Side-chain substitutions in an antibody against a bacterial tetratricopeptide repeat protein

A tyrosine on a helix of the target, a bacterial tetratricopeptide repeat protein, marked the site covered by this antibody Fv. Around it lay isoleucines, arginines, glutamates and a short proline-containing loop. The structures and binding effects described here, however plausible, were computed and not measured.

Target sequence: MAKTLMEIEQILREEGTERAHQELKEFLEKEPENAEGWYLMGGILRREQQWGEAINALNRAKFLNPEGPAAHAIEYIYEILSFKHNDLMNP

Starting Fv: VH: EVQLVQSGAEVKKPGSSVKVSCKASGGSFLFHDISWVRQAPGQGLEWMGVIVPVIDFANYAQKFQGRVTITADESTSTAYMELSSLRSEDTAVYYCARLGYLARRIPYLAYWGQGTLVTVSS VL: NFMLTQPHSVSESPGKTVTISCTRSSGSIEDYGVQWYQQRPGSAPTTVIYDNSKRPSGVPDRFSGSIDSSSNSASLTISGLKTEDEADYYCQSYENRRNGVVFGGGTKLTVL

Predicted starting complex, target first:
């Protein structure tokens, strides 16, 4: 049985990213057009340092709900990546 | 119904730090960004920064960079603003606000907390 | 950096119409948009206009907002003024993560 987003958020809080990620994959297989699900996936992937995949998930959330928070989150991820890239190029 | 409830008034000495809390209710905490704004007595509104809980990232106004830390605790649905090295000019009412979202990526402050008076005096 | 300039105060009689201006010093006000907040004495601000001209639920239709690109300014117009409209009004705009959210200096509206 797939868990709800509320249950997956609780799993993230109590058990960590690995378990929450697996449950959320299962959720999204059954609800692939759930913008909030993709938004949460972006957050989990960011916590796992998977920046490109986080952006992909957030872009899906933005497409599904253009007036949601995903567009702002994407902007900040790009700012983070720009800053980290500059640090690596100029240690 | 969205509500933002802030911690109570504080009196602080110069050089110390203050940490103001903002408890959010009405929906998932991770889906909502929280900004902090202050207002000195008789003065206007001044933006301090924002926390984006889903990606655990905070962005700060340049004026406060290095003195402010904005954090979030998902387990309690609470955002925090900590301001260090307090001076008398930091005396102000501090507000948290939940951002509203626009397709053009323009943030606005949709819901406001009641405010927390921080007084810095010797 | 940019600034938003508002008149310090305006006053008008009940039933009349008042307009509060907000002029952006650099960058196109049309591209970045404007929000308006009302702050009654002793209270937290509340949103009365967002995205230039949109009203949140519960805000009376006598509050309206507009943009004038030629003067790089926004206007908050309150028609049918009531004594309850007496408050401070702030415009707000955005540019990017570096400049962030910027408020105007505020306008005190007195209803005489």
């Amino acid at each position: 049985m797939a868990k709800t987003l509320m249950e997956i958020e609780q799993i993230l809080r109590e058990e960590g990213t690995e378990r929450a990620h697996q449950e959320l994959k299962e959720f999204l297989e059954k609800e692939p057009e759930n913008a909030e699900g993709w938004y949460l996936m972006g957050g989990i992937l960011r916590r796992e340092q998977q920046w490109g995949e986080a952006i992909n998930a957030l872009n899906r959330a933005k497409f599904l709900n253009p007036e949601g928070p995903a567009a702002h989150a994407i902007e900040y991820i790009y700012e983070i990546l720009s800053f980290k890239h500059n640090d690596l190029m100029n240690p | 119904e969205v509500q933002l409830v802030q911690s109570g008034a504080e009196v602080k000495k110069p050089g110390s730090s203050v940490k103001v809390s903002c408890k959010a209710s009405g929906g998932s905490f991770l889906f909502h960004d929280i900004s902090w704004v202050r207002q000195a007595p008789g003065q206007g509104l001044e933006w301090m920064g924002v926390i984006v809980p889903v990606i655990d990232f905070a962005n700060y106004a340049q004026k406060f960079q290095g003195r402010v830390t904005i954090t979030a605790d998902e387990s309690t649905s609470t955002a925090y603003m900590e301001l260090s090295s307090l001076r008398s000019e930091d005396t102000a009412v501090y507000y948290c606000a939940r951002l509203g979202y626009l397709a053009r990526r323009i943030p606005y402050l949709a819901y406001w907390g009641q405010g927390t008076l921080v007084t810095v005096s010797s | 950096n940019f600034m938003l300039t508002q008149p310090h105060s305006v006053s008008e009689s009940p039933g009349k119409t008042v307009t509060i201006s907000c002029t952006r010093s650099s960058g196109s006000i049309e591209d970045y948009g404007v929000q308006w907040y009302q702050q009654r004495p002793g209270s937290a601000p509340t949103t009365v206009i967002y995205d230039n001209s949109k009203r949140p639920s519960g805000v009376p239709d006598r509050f309206s907002g507009s943009i004038d690109s030629s003067s790089n300014s926004a206007s908050l117009t309150i028609s049918g003024l009531k004594t309850e409209d007496e408050a401070d009004y702030y415009c707000q705009s955005y540019e990017n993560r570096r400049n962030g959210v910027v408020f105007g200096g505020g306008t005190k509206l007195t209803v005489l």

The prefixes H: and L: denote the binder's heavy and light chains, and unprefixed residues belong to the target. Numbering is sequential along each chain. Each mutant was made from the incumbent, the best design so far, and compared with it.

In the presence of alanine in place of H:Val54, predicted binding appeared diminished. This CDR-H2 residue kept its contact with Tyr39 and its backbone hydrogen bond to Arg47. Elsewhere, H:Ile55 reached Ala73 and L:Arg97 lost its salt bridge to Glu79. The local contacts did not explain the decline, though alanine may have filled the space less well.

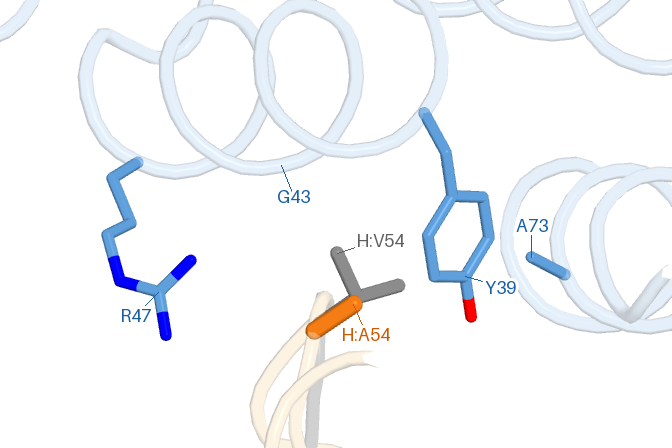
Alanine (orange) in place of H:Val54 (gray), with target residues Tyr39, Gly43 and Arg47 in blue. Dashes in these pictures mark polar contacts in a single prediction; some don't hold up in repeat predictions, and the text doesn't count them.

For valine in place of L:Arg97, the computed binding outlook was strongly positive. The CDR-L3 arginine had formed a salt bridge with Glu79, whereas valine lay against Glu75, Tyr76 and Glu79. A compact nonpolar group fitted to the helix was apparently worth more than a flexible ion pair. This mutant became the incumbent.

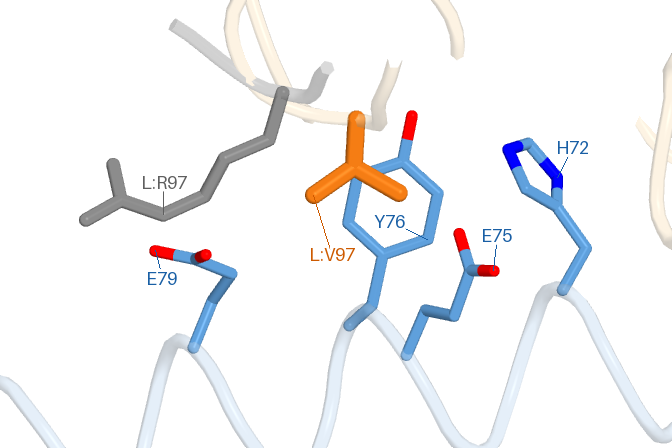
Valine in place of L:Arg97, with Glu75, Tyr76 and Glu79.

With glutamate in place of H:Asp56, the modelled binder held the target more firmly. Aspartate had only grazed Arg46, but glutamate rested against Arg47 and formed a salt bridge with it. The extra methylene probably brought the same charge within reach of a partner. This substitution was also carried forward.

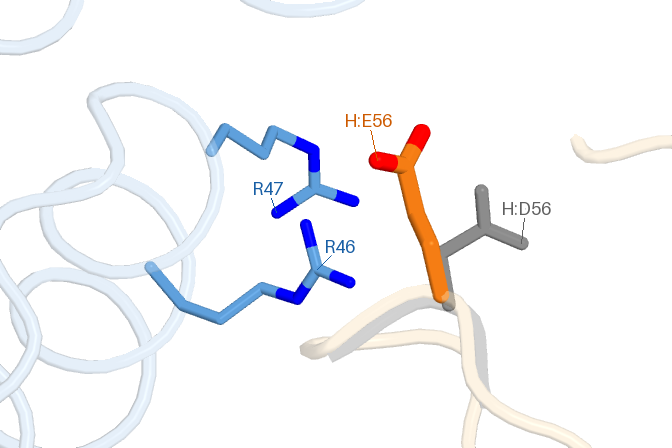
Glutamate in place of H:Asp56, with Arg46 and Arg47.

Aspartate in place of H:Phe31 was predicted to make binding much weaker. The CDR-H1 ring had covered Glu36, Tyr39 and Leu40, while aspartate scarcely reached Tyr39, and L:Tyr94 lost its hydrogen bond to His72. Removing a broad nonpolar face and placing negative charge near Glu36 may both have hurt.

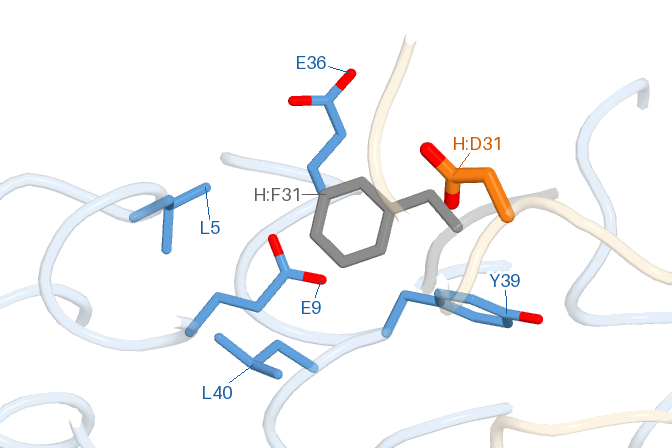
Aspartate in place of H:Phe31, with Glu36, Tyr39 and Leu40.

Methionine in place of H:Phe57, together with alanine in place of L:Val97, left computed binding about flat. Methionine traded the ring's contact with Tyr76 for Arg46, Trp51 and Ile77, keeping Ile80. Alanine lost Glu79 but hydrogen-bonded to Glu75 through its backbone. Gains and losses may have cancelled, and the incumbent stayed.

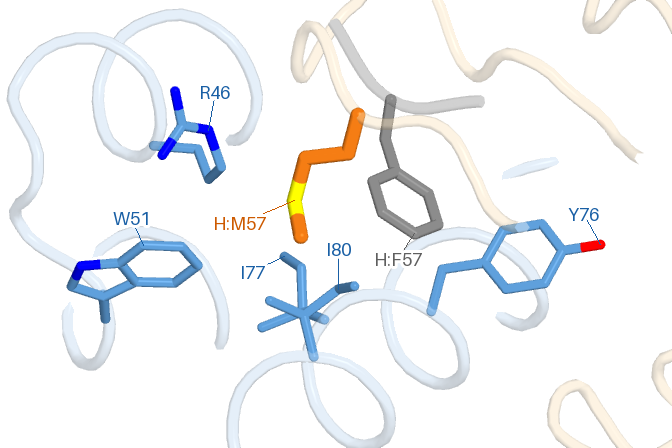
Methionine in place of H:Phe57, with Arg46, Trp51, Tyr76, Ile77 and Ile80.

For the mutant with methionine in place of H:Val52 and tyrosine in place of L:Val97, predicted affinity fell. Methionine reached beyond Tyr76 to His72 and Ala73, and tyrosine exchanged packing against Glu75 for a backbone hydrogen bond. However, H:Ile55 no longer nestled against Arg46 and Ile77, and H:Tyr101 lost its hydrogen bond to His72. Either larger side chain might have unsettled the fit.

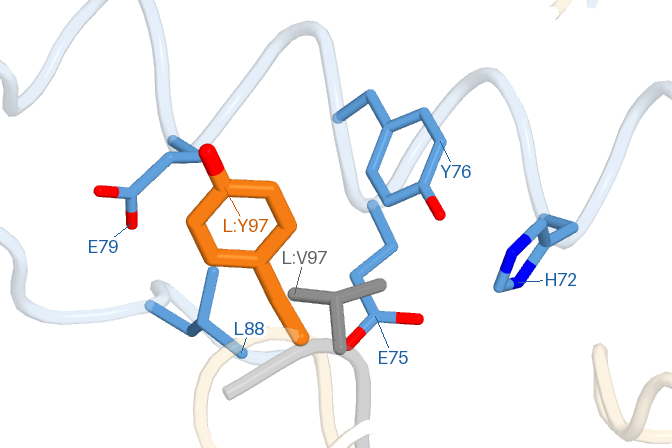
Tyrosine in place of L:Val97, with Glu75, Tyr76 and Glu79.

In the presence of aspartate in place of H:Glu56 and valine in place of L:Asn96, modelled binding appeared greatly diminished. The shorter acid gave up its salt bridge to Arg47, undoing the earlier gain. Asparagine had brushed Glu75, but its replacement found no lasting partner, and neighbouring L:Val97 lost Glu75 and Tyr76. The light-chain substitution may have added to the cost, though it was not tested alone.

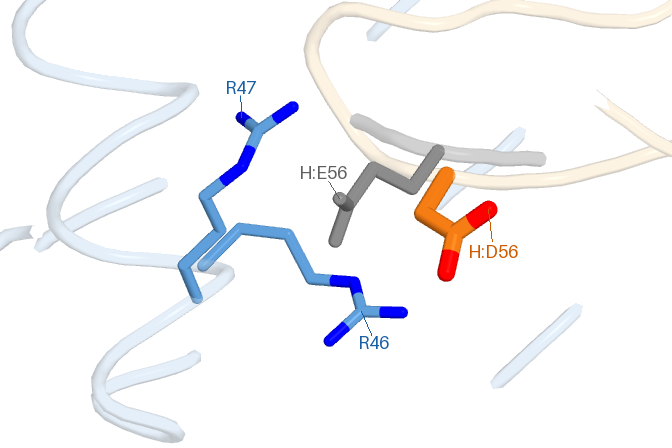
Aspartate in place of H:Glu56, with Arg46 and Arg47.

For arginine in place of H:Tyr101, the predicted binding outlook was strongly negative. The CDR-H3 tyrosine had lain across Gly68, Pro69 and His72, hydrogen-bonding to the histidine. Arginine paired with Glu67 instead. Neither that salt bridge nor new contacts from H:Leu102 seemed to replace the ring's fit against the loop.

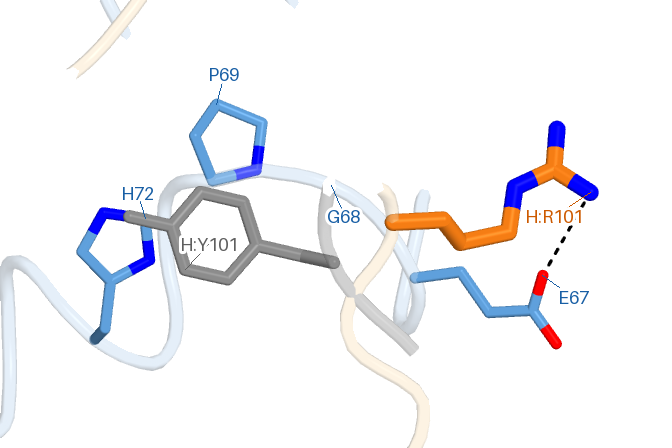
Arginine in place of H:Tyr101, with Glu67, Gly68, Pro69 and His72.

With tyrosine in place of H:Ala103 and lysine in place of L:Val97, the binder was predicted to hold the target less firmly. Tyrosine met Pro66 as alanine had, but lysine surrendered valine's packing and only skimmed Glu79. H:Tyr101 and L:Tyr94 also lost their hydrogen bonds to His72. Lysine was the likelier culprit, given how arginine had fared there, but the pairing left this unproven.

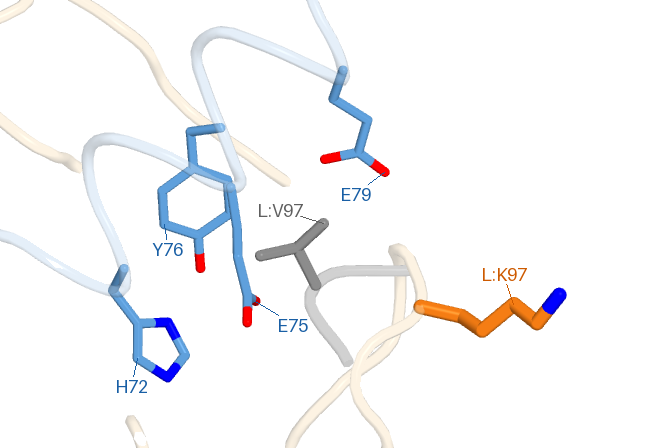
Lysine in place of L:Val97, with Glu75, Tyr76 and Glu79.

By the prediction, histidine in place of H:Ala103 made little difference to binding. Both side chains rested on Pro66, so the added ring apparently found nothing further to grip. Alanine was retained.

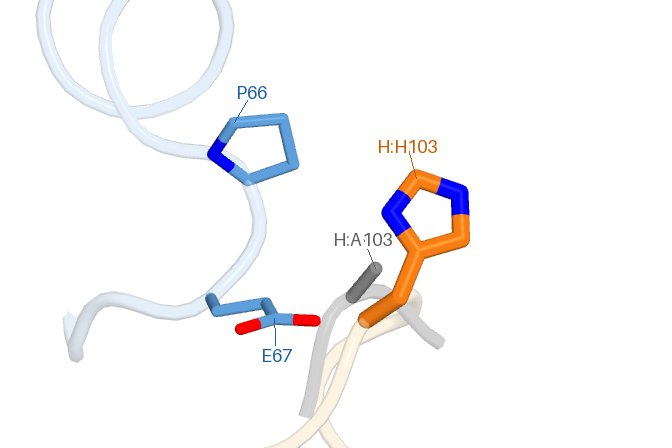
Histidine in place of H:Ala103, with Pro66 and Glu67.

Phenylalanine in place of H:Val50, with leucine in place of H:Phe57, sent computed binding far below the incumbent's. The new H:Phe50 met His72 instead of Tyr76, and H:Val52 lost Tyr76 too. Leucine kept Tyr76 and Ile80 while adding Arg46 and Trp51. Disturbing the valines around Tyr76 plausibly outweighed the new contacts, though neither substitution was isolated.

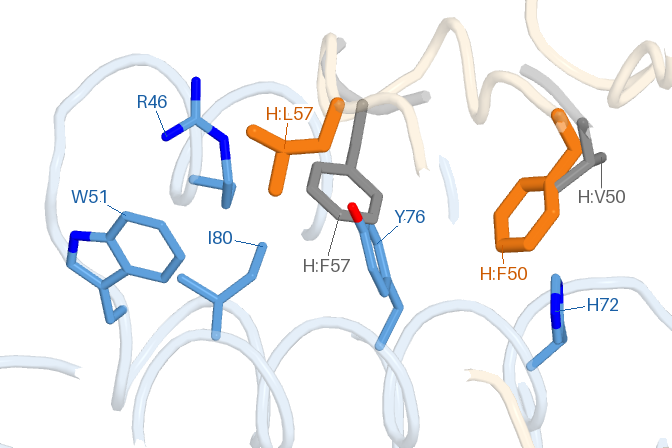
Phenylalanine in place of H:Val50 and leucine in place of H:Phe57, with His72, Tyr76 and Ile80.

For the mutant with glycine in place of H:Arg105 and proline in place of L:Gly100, predicted affinity rose. Arginine's contact with Ala71 and salt bridge to Glu75 disappeared, and both new residues hardly met the target. Some contacts lapsed elsewhere, but Tyr76 gained hydrogen bonds from H:Asn59 and the backbone of L:Val97. Glycine loosens a backbone and proline restricts one, so the loops may have settled better around Tyr76. Both entered the incumbent, their separate contributions unknown.

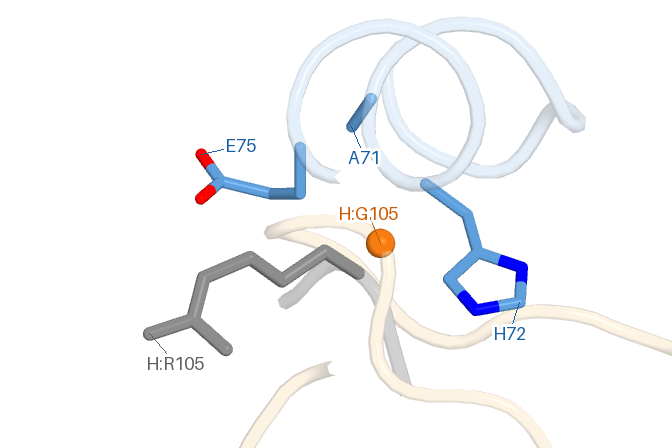
Glycine in place of H:Arg105, with Ala71, His72 and Glu75.

In the presence of isoleucine in place of H:Leu102, modelled binding appeared essentially unaffected. Both isomers merely skirted Pro66 and Glu67, so branching probably mattered little here. L:Asp51 came near the like-charged Glu67 without evident cost. Leucine stayed.

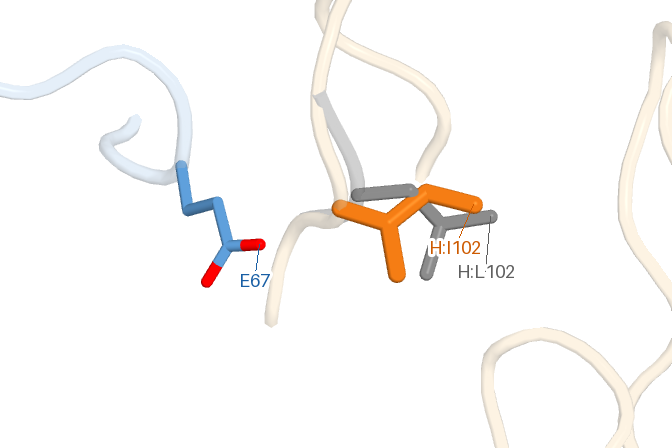
Isoleucine in place of H:Leu102, with Glu67.

For lysine in place of H:Asp33, the computed binding outlook was sharply negative. Aspartate had lightly touched Tyr39, Pro69 and His72, whereas lysine pressed on Pro69 and hydrogen-bonded to its backbone. These added contacts did not explain the result. A longer side chain of opposite charge may have been costly to accommodate.

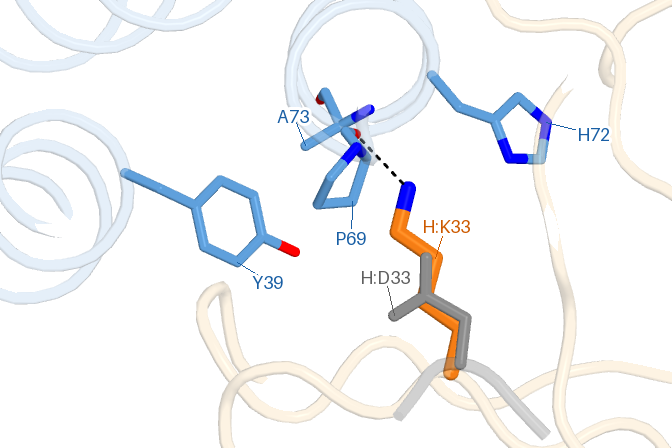
Lysine in place of H:Asp33, with Tyr39, Pro69 and His72.

With tyrosine in place of H:Phe31, the modelled binder held the target about as firmly. The ring still covered Glu36 and Tyr39, adding contact with Pro69 and a hydrogen bond to Asn65. Set beside the aspartate mutant, this suggested that the ring mattered and the hydroxyl was optional. Phenylalanine remained.

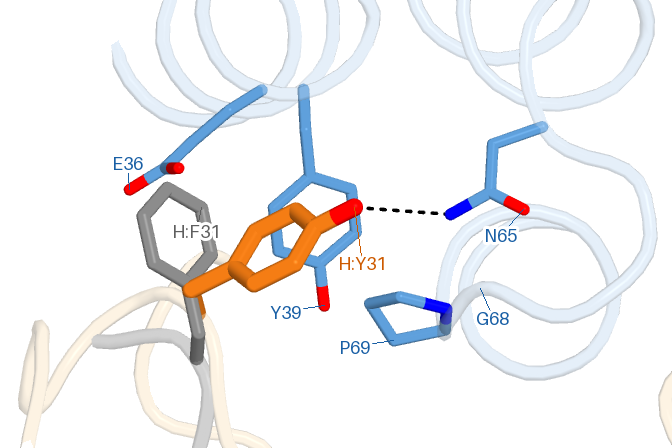
Tyrosine in place of H:Phe31, with Glu36, Tyr39, Asn65 and Pro69.

Asparagine in place of H:Tyr101 was predicted to make binding weaker. It kept Gly68 but lost Pro69 and His72, including the hydrogen bond. Like arginine, this small amide apparently could not span the surface that tyrosine had covered.

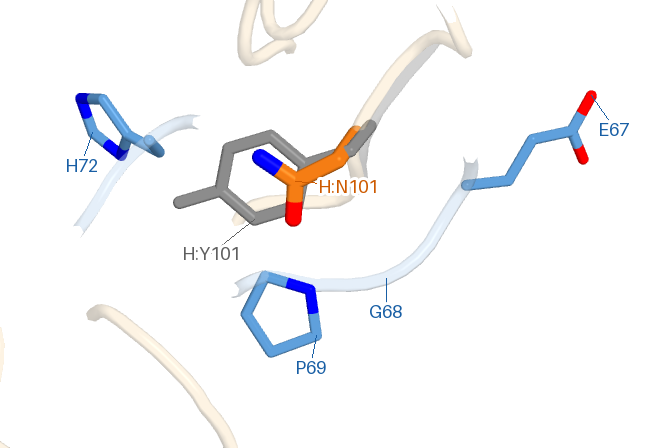
Asparagine in place of H:Tyr101, with Gly68, Pro69 and His72.

Aspartate in place of H:Leu30, with valine in place of H:Arg104, brought predicted binding down steeply. Leucine had leaned on Glu9, and arginine had just reached Pro66. The mutant could not be placed reliably on the target, so its contacts were unknown. Repulsion between aspartate and Glu9 was only a possible explanation.

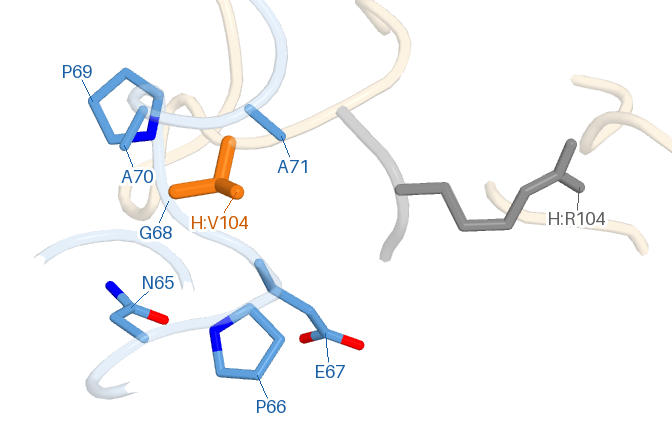
Valine in place of H:Arg104, overlaid on the incumbent's pose, with Asn65, Pro66 and Glu67.

The best design overall carried L:Val97, H:Glu56, H:Gly105 and L:Pro100. It was predicted to bind far better than the starting Fv, and its interface was modelled with confidence.

Final Fv: VH: EVQLVQSGAEVKKPGSSVKVSCKASGGSFLFHDISWVRQAPGQGLEWMGVIVPVIEFANYAQKFQGRVTITADESTSTAYMELSSLRSEDTAVYYCARLGYLARGIPYLAYWGQGTLVTVSS VL: NFMLTQPHSVSESPGKTVTISCTRSSGSIEDYGVQWYQQRPGSAPTTVIYDNSKRPSGVPDRFSGSIDSSSNSASLTISGLKTEDEADYYCQSYENVRNPVVFGGGTKLTVL

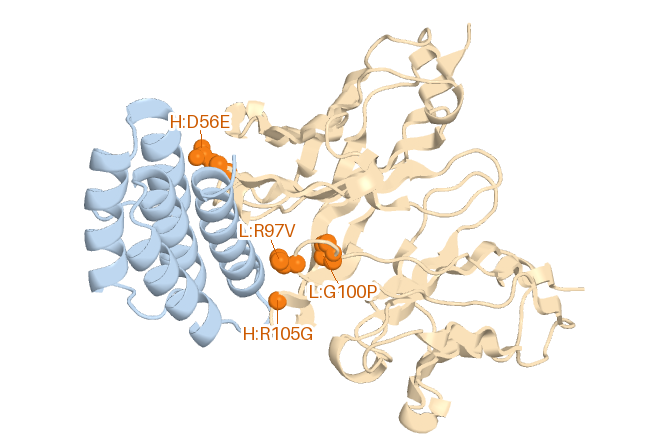
The final complex, with the target pale blue, the binder pale orange and side chains differing from the start as orange spheres.

The predictions favored a binder that enclosed Tyr76 with H:Val50, H:Val52, H:Phe57 and a compact nonpolar residue at L:97, while H:Asn59 supplied a hydrogen bond. H:Gly105 and L:Pro100 were favored as a pair. The target also called for an aromatic ring at H:31 against Glu36 and Tyr39, tyrosine at H:101 across Pro69 and His72, valine over alanine at H:54, and an acid at H:56 long enough to reach Arg47. H:102 and H:103 tolerated the single substitutions tried. The changes to avoid were trading the rings at H:31 and H:101 for charged or small polar groups, putting lysine at H:33 or a long positive side chain at L:97 and, less certainly, crowding Tyr76 with bulkier residues. A new salt bridge was favored where it added to close packing, but not where it displaced it.